Scientist: What is the target, and where does the binder sit?

Colleague: It's the cytotoxic translational repressor of a toxin-antitoxin system from Verrucomicrobiota. The site is mostly strands, ending in a loop. Every structure and binding effect here is predicted by computation, not measured.

Scientist: The target sequence is MSDRRRHYESHLSSAAAAFVIGLPRCKQRLVLDLADQLAAHPFQVSDYRETDAAGRMVENLLCDGYLFSYWVDHASREVRITDIIKI

The starting binder, an 88-residue minibinder, is SEREELRAFYRKLLKFLKLIKRSKKGDEDVAERIEEEAKELEEIAEKSDRLDRYKDRIVEAAETAKDKDEFRKVLVEVLNEVEEELER

A model of the two together, with the target as the first chain:
């Protein structure tokens, strides 16, 4: 297997960023670290997928009680997080 | 297989929780969607006694919970137990 790793970055929508800002500082660090982990594994299988109103396939993954909704923009190498909720 | 059924139940339960968390008062389209997802969850649960017991807890909570938050807490408890089973 060639080492063709592509570095992906996480990107939080304004709604996701507002969620993070509303958390206690320790939880902010946890959630931002989880977002970075999503970008580190852009091809991972999520818990479920569904199509949004724009027709985009959105991944949904539960991490440490937080459900991340995101899609992978391979052209820009970004994991674009559109929603985070505390389950 | 039993593991595949447990995974299917987990995914449906997680979708169900997201719908409940994002539901807004008076949104009838979301309520209809919630009913559809609940029916699908029941169909999956019929496939094993273990899943049927989880379904029974959810149904009881739907009948006895005082509000949406109390119901959601039961769903989260079930979700965590299912996740632990999947990790065995």
């Amino acid at each position: 297997m060639s080492d063709r790793r592509r570095h992906y970055e996480s990107h939080l929508s304004s709604a996701a960023a507002a969620f993070v800002i509303g958390l206690p500082r320790c939880k902010q660090r946890l959630v931002l670290d989880l977002a970075d982990q999503l970008a580190a594994h852009p091809f991972q299988v999520s818990d479920y997928r569904e199509t949004d109103a724009a027709g985009r396939m959105v991944e949904n993954l539960l991490c440490d009680g937080y459900l991340f909704s995101y899609w992978v923009d391979h052209a820009s190498r970004e994991v674009r997080i559109t929603d985070i909720i505390k389950i | 297989s039993e593991r595949e059924e447990l995974r299917a139940f987990y995914r449906k339960l997680l979708k169900f929780l997201k719908l409940i968390k994002r539901s807004k008062k008076g949104d009838e389209d979301v309520a209809e969607r919630i009913e559809e997802e609940a029916k699908e969850l029941e169909e999956i649960a019929e496939k094993s006694d273990r899943l049927d017991r989880y379904k029974d807890r959810i149904v009881e909570a739907a009948e006895t919970a005082k509000d949406k938050d109390e119901f959601r807490k039961v769903l989260v408890e079930v979700l965590n137990e299912v996740e632990e089973e999947l990790e065995r």

Tell me if phenylalanine 71 to tyrosine, in binder helix 4, compromises binding.

Colleague: No, predicted binding is intact. Neither ring makes steady target contact, so the starting design remains the running best.

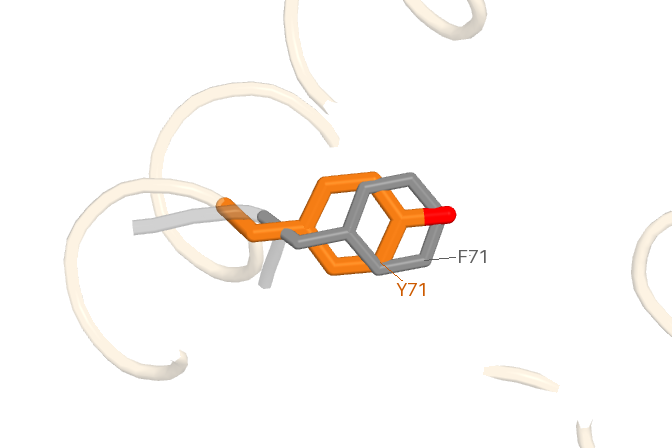
Phenylalanine 71 to tyrosine, with no target residue nearby; close-ups show old side chains gray, new ones orange and target residues blue. Here and below, any dashes link polar atoms that lie close in one sampled model; a bond that most other predictions lack is treated as absent in the text.

Scientist: How does binding shift, if at all, with arginine 22 to tyrosine, alanine 38 to tyrosine and aspartate 56 to asparagine?

Colleague: It shifts downward in the prediction. In helix 1, Arg22's salt bridge to target Asp83 becomes a hydrogen bond, plus packing against target Ile85. Binder Arg72 also loses its hydrogen bond to the backbone of target Ile87. The other edits lie off the interface, so I suspect the lost charge, though it isn't isolated.

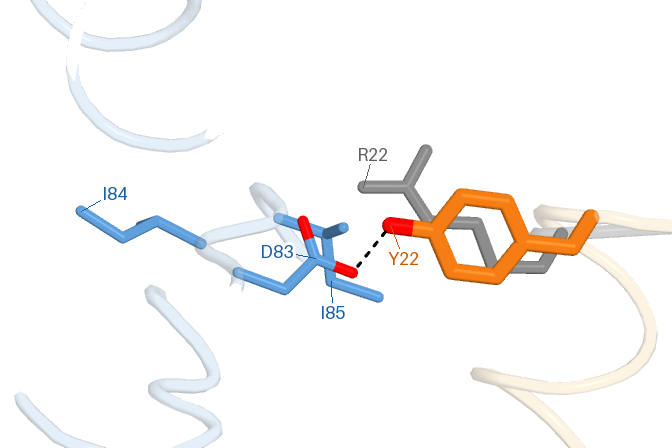
Arginine 22 to tyrosine, near target Asp83, Ile84 and Ile85.

Scientist: Is leucine 14 to phenylalanine, in helix 1, an upgrade?

Colleague: No, it's a large predicted downgrade. Leu14 nestles against target Asp47, Tyr48, Leu62 and Leu67, whereas this mutant has no reliable placement. The ring may be too bulky.

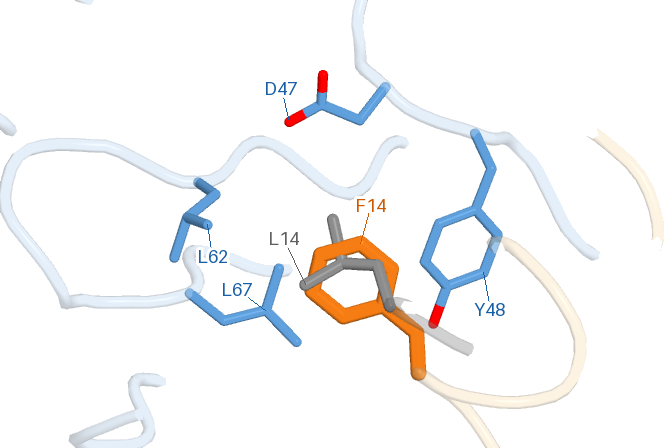
Leucine 14 to phenylalanine, with target Asp47, Tyr48, Leu62 and Leu67.

Scientist: I'm deciding whether to order leucine 14 to proline. Better or worse?

Colleague: Far worse; predicted binding drops, and no convincing complex emerges. Proline probably both gives up leucine's packing and disrupts the helix.

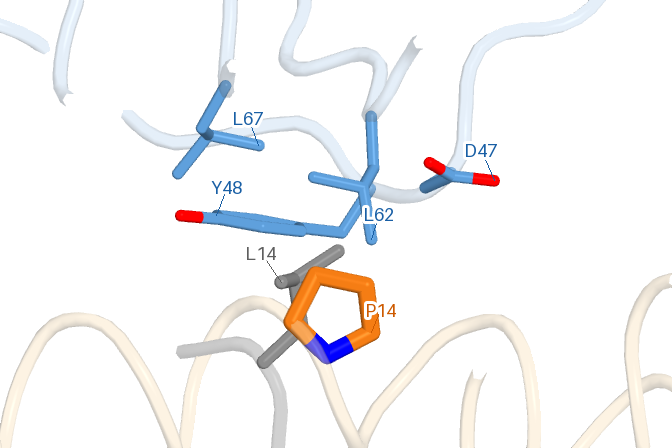
Leucine 14 to proline, with target Asp47, Tyr48, Leu62 and Leu67.

Scientist: Does leucine 79 to alanine, in helix 4, compromise binding?

Colleague: Yes, severely, in the prediction. Leu79 only grazes target Leu62 and Ile87, and alanine makes no steady contact. That hardly explains the drop; perhaps leucine also supports the binder's fold.

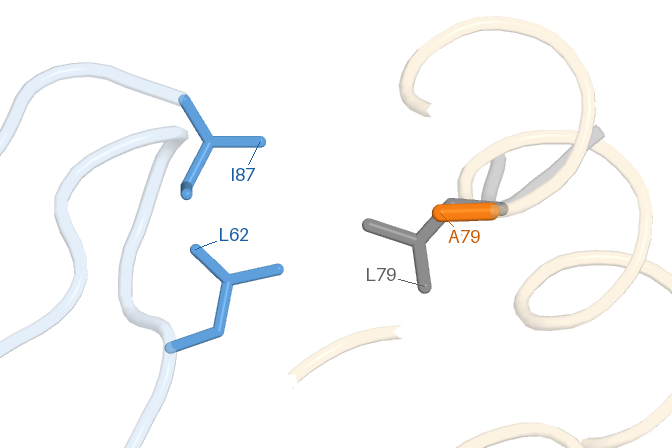
Leucine 79 to alanine, near target Leu62 and Ile87.

Scientist: How does binding shift with tyrosine 10 to histidine, lysine 18 to phenylalanine and arginine 22 to phenylalanine, all in helix 1?

Colleague: Sharply downward, as modelled, leaving no dependable pose. Tyr10 only brushed the target, but Lys18 formed a salt bridge with target Glu50, hydrogen-bonded to Asn60 and Ser69, and lay against Leu67 and Ile85. Phenylalanine can't supply those polar bonds, or Arg22's bridge. Still, this mutant can't apportion the blame.

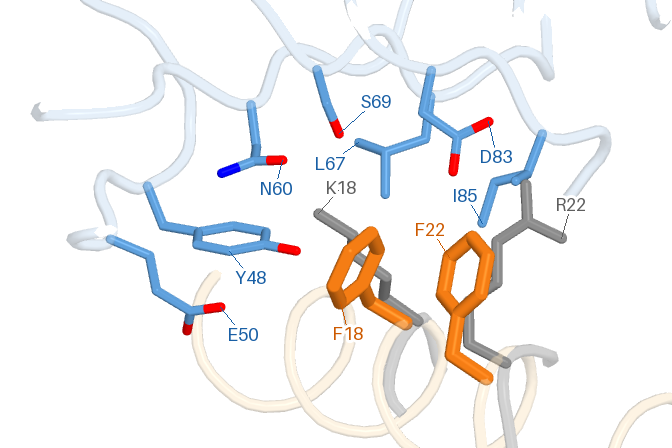
Lysine 18 and arginine 22 to phenylalanine, with target Glu50, Asn60, Ser69 and Asp83.

Scientist: Is arginine 22 to lysine an upgrade?

Colleague: No, it's a predicted sideways move. Lysine keeps the bridge to target Asp83, and binder Arg11 gains packing against target Tyr48. Either positive side chain seems to serve.

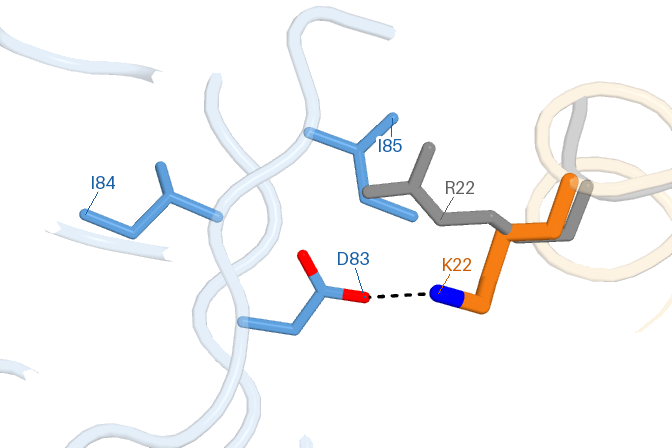
Arginine 22 to lysine, near target Asp83, Ile84 and Ile85.

Scientist: Would lysine 18 to arginine bind better or worse?

Colleague: Neither; it's computed to be about the same. Arginine keeps the contacts with target Ser69, Leu67 and Ile85, loses Asn60, and bridges to Asp83 instead of Glu50. Binder Lys15 picks up Glu50, which may compensate.

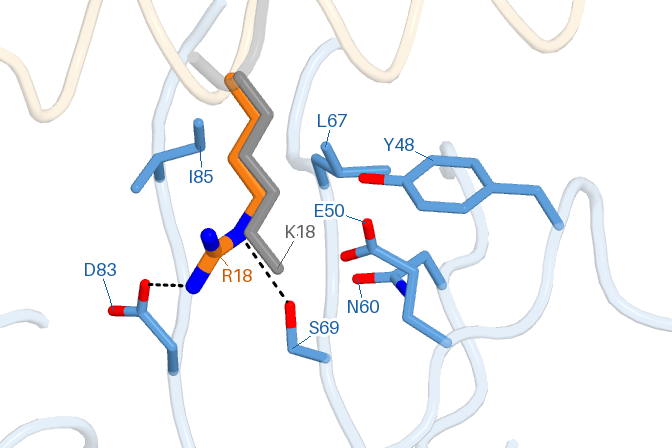
Lysine 18 to arginine, with target Glu50, Asn60, Ser69 and Asp83.

Scientist: Tell me if leucine 14 to arginine compromises binding.

Colleague: Yes, predicted binding is badly compromised, and the pose becomes uncertain. A long, charged side chain presumably suits the greasy patch around target Leu62 and Leu67 poorly.

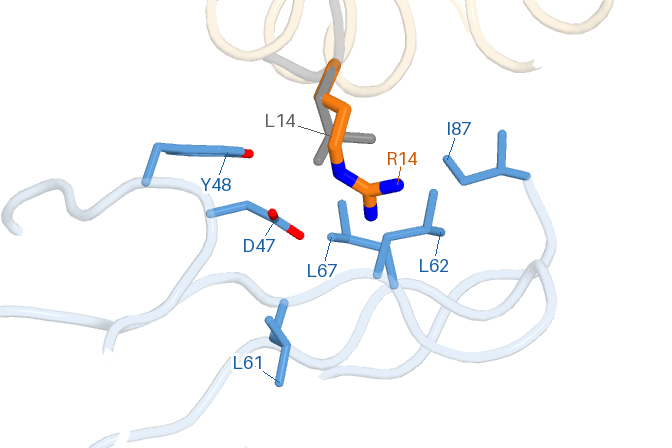
Leucine 14 to arginine, laid onto the earlier pose, with target Asp47, Tyr48, Leu62 and Leu67.

Scientist: How does binding shift with arginine 22 to phenylalanine alone?

Colleague: Steeply downward, by prediction. The ring rests against target Asp83 and Ile85, but the salt bridge goes, as does Arg72's backbone bond. Packing apparently can't replace the charge. Tyrosine's hydrogen bond may have softened that loss earlier.

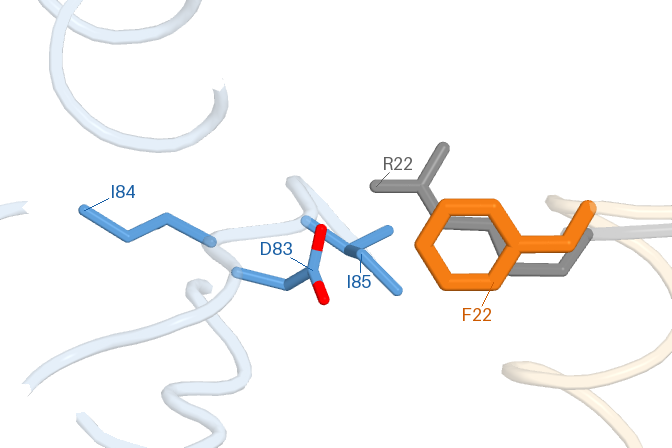
Arginine 22 to phenylalanine, near target Asp83, Ile84 and Ile85.

Scientist: Is combining tyrosine 10 to phenylalanine, leucine 14 to valine and lysine 15 to serine an upgrade?

Colleague: No, it's a predicted downgrade. Phe10 packs against target Asp47, Tyr48 and Leu62, but the smaller Val14 only skims Tyr48 and Leu67, and Ser15 loses lysine's contact with Tyr48. The binder shifts: its Lys18 leaves target Glu50 and Asn60, its Leu17 leaves Ile87, and its Glu83 approaches the like-charged Asp47. No single edit is isolated.

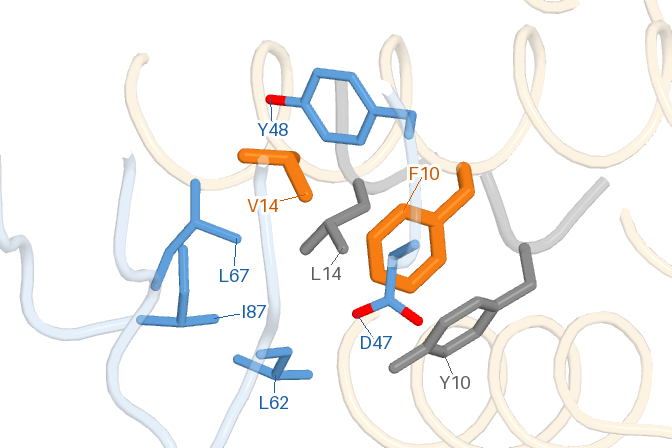
Leucine 14 to valine and tyrosine 10 to phenylalanine, with target Asp47, Tyr48, Leu62 and Leu67.

Scientist: Should I expect better or worse binding from arginine 72 to isoleucine, in helix 4?

Colleague: Neither; the prediction is about the same. The hydrogen bond to target Ile87's backbone disappears, so it looks dispensable, and losing it probably doesn't explain the drops with rings at 22. The starting design is still the running best.

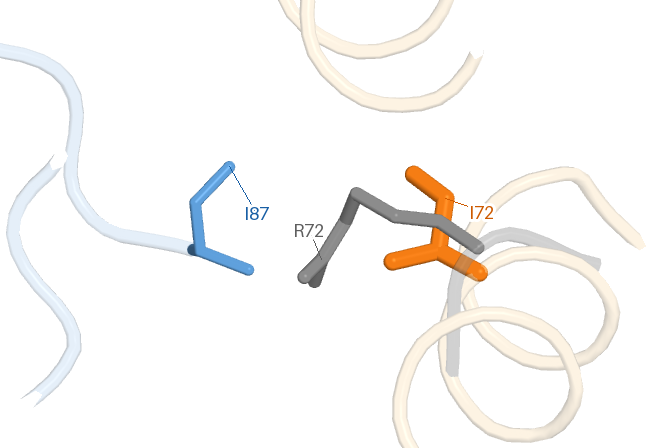
Arginine 72 to isoleucine, beside target Ile87.

Scientist: Do glutamate 37 to tyrosine, valine 74 to proline and glutamate 83 to arginine together compromise binding?

Colleague: They don't; they strengthen predicted binding, and all three carry forward into the new running best. In helix 4, binder Glu83 had no steady contact, while Arg83 hydrogen-bonds to the backbone of target Leu62. Binder Tyr10 also settles against target Asp47. Removing a negative charge near Asp47 may help, but the other edits, though off the interface, could contribute.

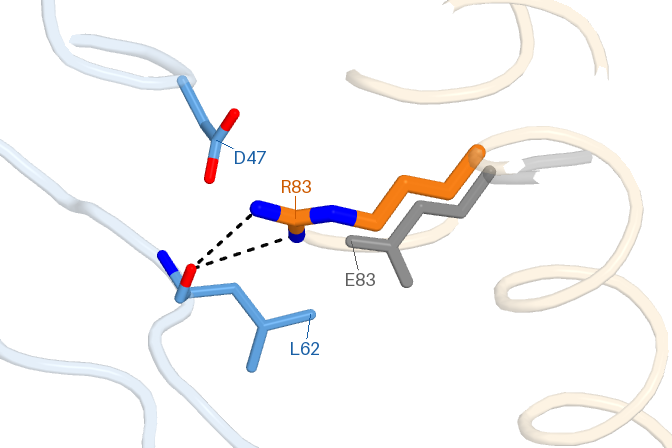
Glutamate 83 to arginine, with target Asp47 and Leu62.

Scientist: From there, how does binding shift with arginine 11 to isoleucine, lysine 15 to asparagine and arginine 22 to lysine?

Colleague: Far downward, in the prediction. Arg11 packed against target Asp47 and hydrogen-bonded to its backbone; Ile11 contacts Tyr48 instead, and binder Tyr10 loses Asp47 too. Asn15 adds a hydrogen bond to Tyr48, and Lys22 keeps its bridge. Since Lys22 was tolerated earlier, I suspect the other helix 1 edits.

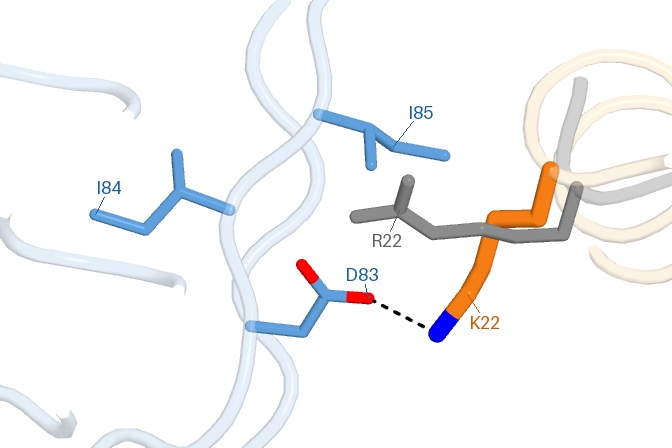
Arginine 22 to lysine, near target Asp83, Ile84 and Ile85.

Scientist: Is arginine 83 to valine an upgrade over the running best?

Colleague: Yes, it's a predicted upgrade, and becomes the running best. Valine gives up the backbone bond and only lightly touches target Leu62, so that bond evidently isn't needed. The contacts don't explain the gain, though a small, uncharged side chain may sit more comfortably here.

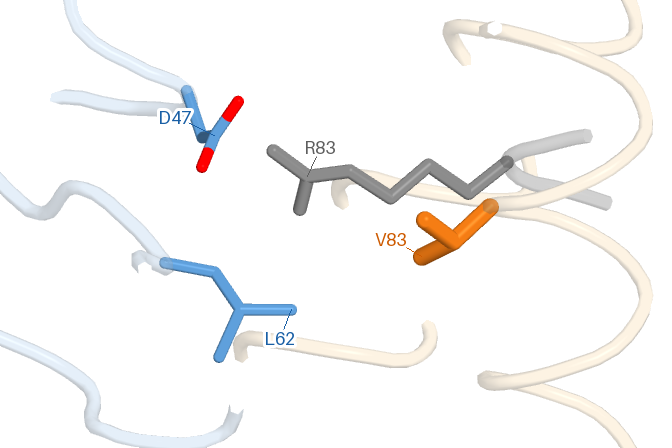
Arginine 83 to valine, with target Asp47 and Leu62.

Scientist: Would a mutant with aspartate 29 to glutamate, glutamate 40 to arginine and glutamate 87 to asparagine bind better or worse?

Colleague: Worse; predicted binding drops. These binder positions, in helices 2 and 4, make no steady target contact before or after, so the contacts offer no explanation.

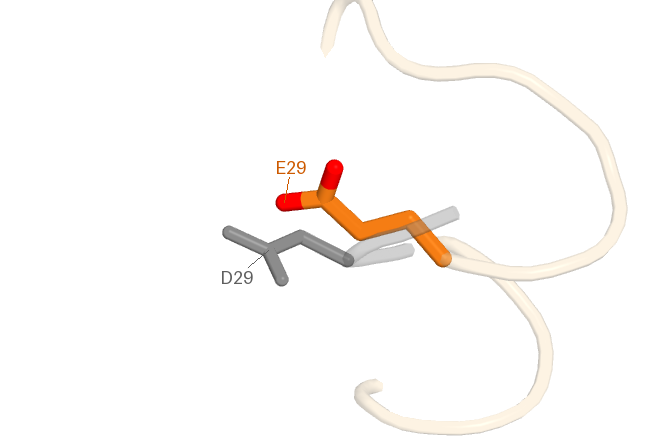
Aspartate 29 to glutamate, with the old binder laid onto the new pose and no target residue nearby.

Scientist: Which design is best overall?

Colleague: The one with Tyr37, Pro74 and Val83. It is predicted to bind better than the start, with a confidently modelled interface.

Its sequence is SEREELRAFYRKLLKFLKLIKRSKKGDEDVAERIEEYAKELEEIAEKSDRLDRYKDRIVEAAETAKDKDEFRKPLVEVLNEVVEELER

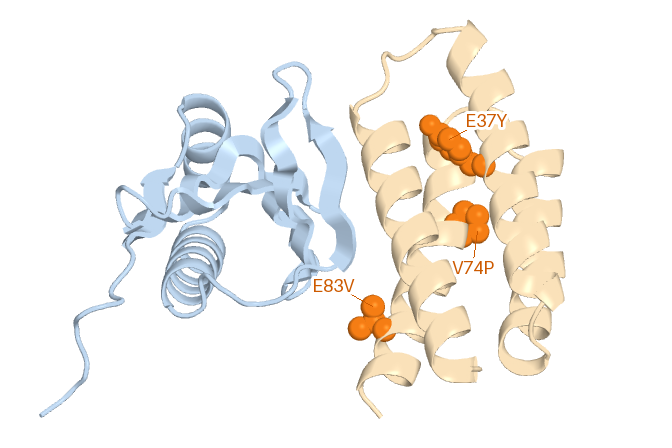
The final complex, with target pale blue, binder pale orange and side chains that differ from the start as orange spheres.

Scientist: So what does this target want from a binder?

Colleague: The predictions favor an interface carried by helix 1. They favor leucine at 14, against target Tyr48, Leu62 and Leu67, and lysine or arginine at 18 and 22, facing Glu50 and Asp83. Binder Tyr10 and Arg11 cover target Asp47, Lys15 meets Tyr48, Leu17 meets Ile87, and Lys21 contacts Ile85 and Lys86's backbone, though none of those is tested alone. In helix 4, they favor leucine at 79 and valine over arginine at 83, while Arg72 is replaceable. They argue against a bulky, charged or helix-breaking residue at 14, aromatic rings at 22, and shrinking 79 to alanine.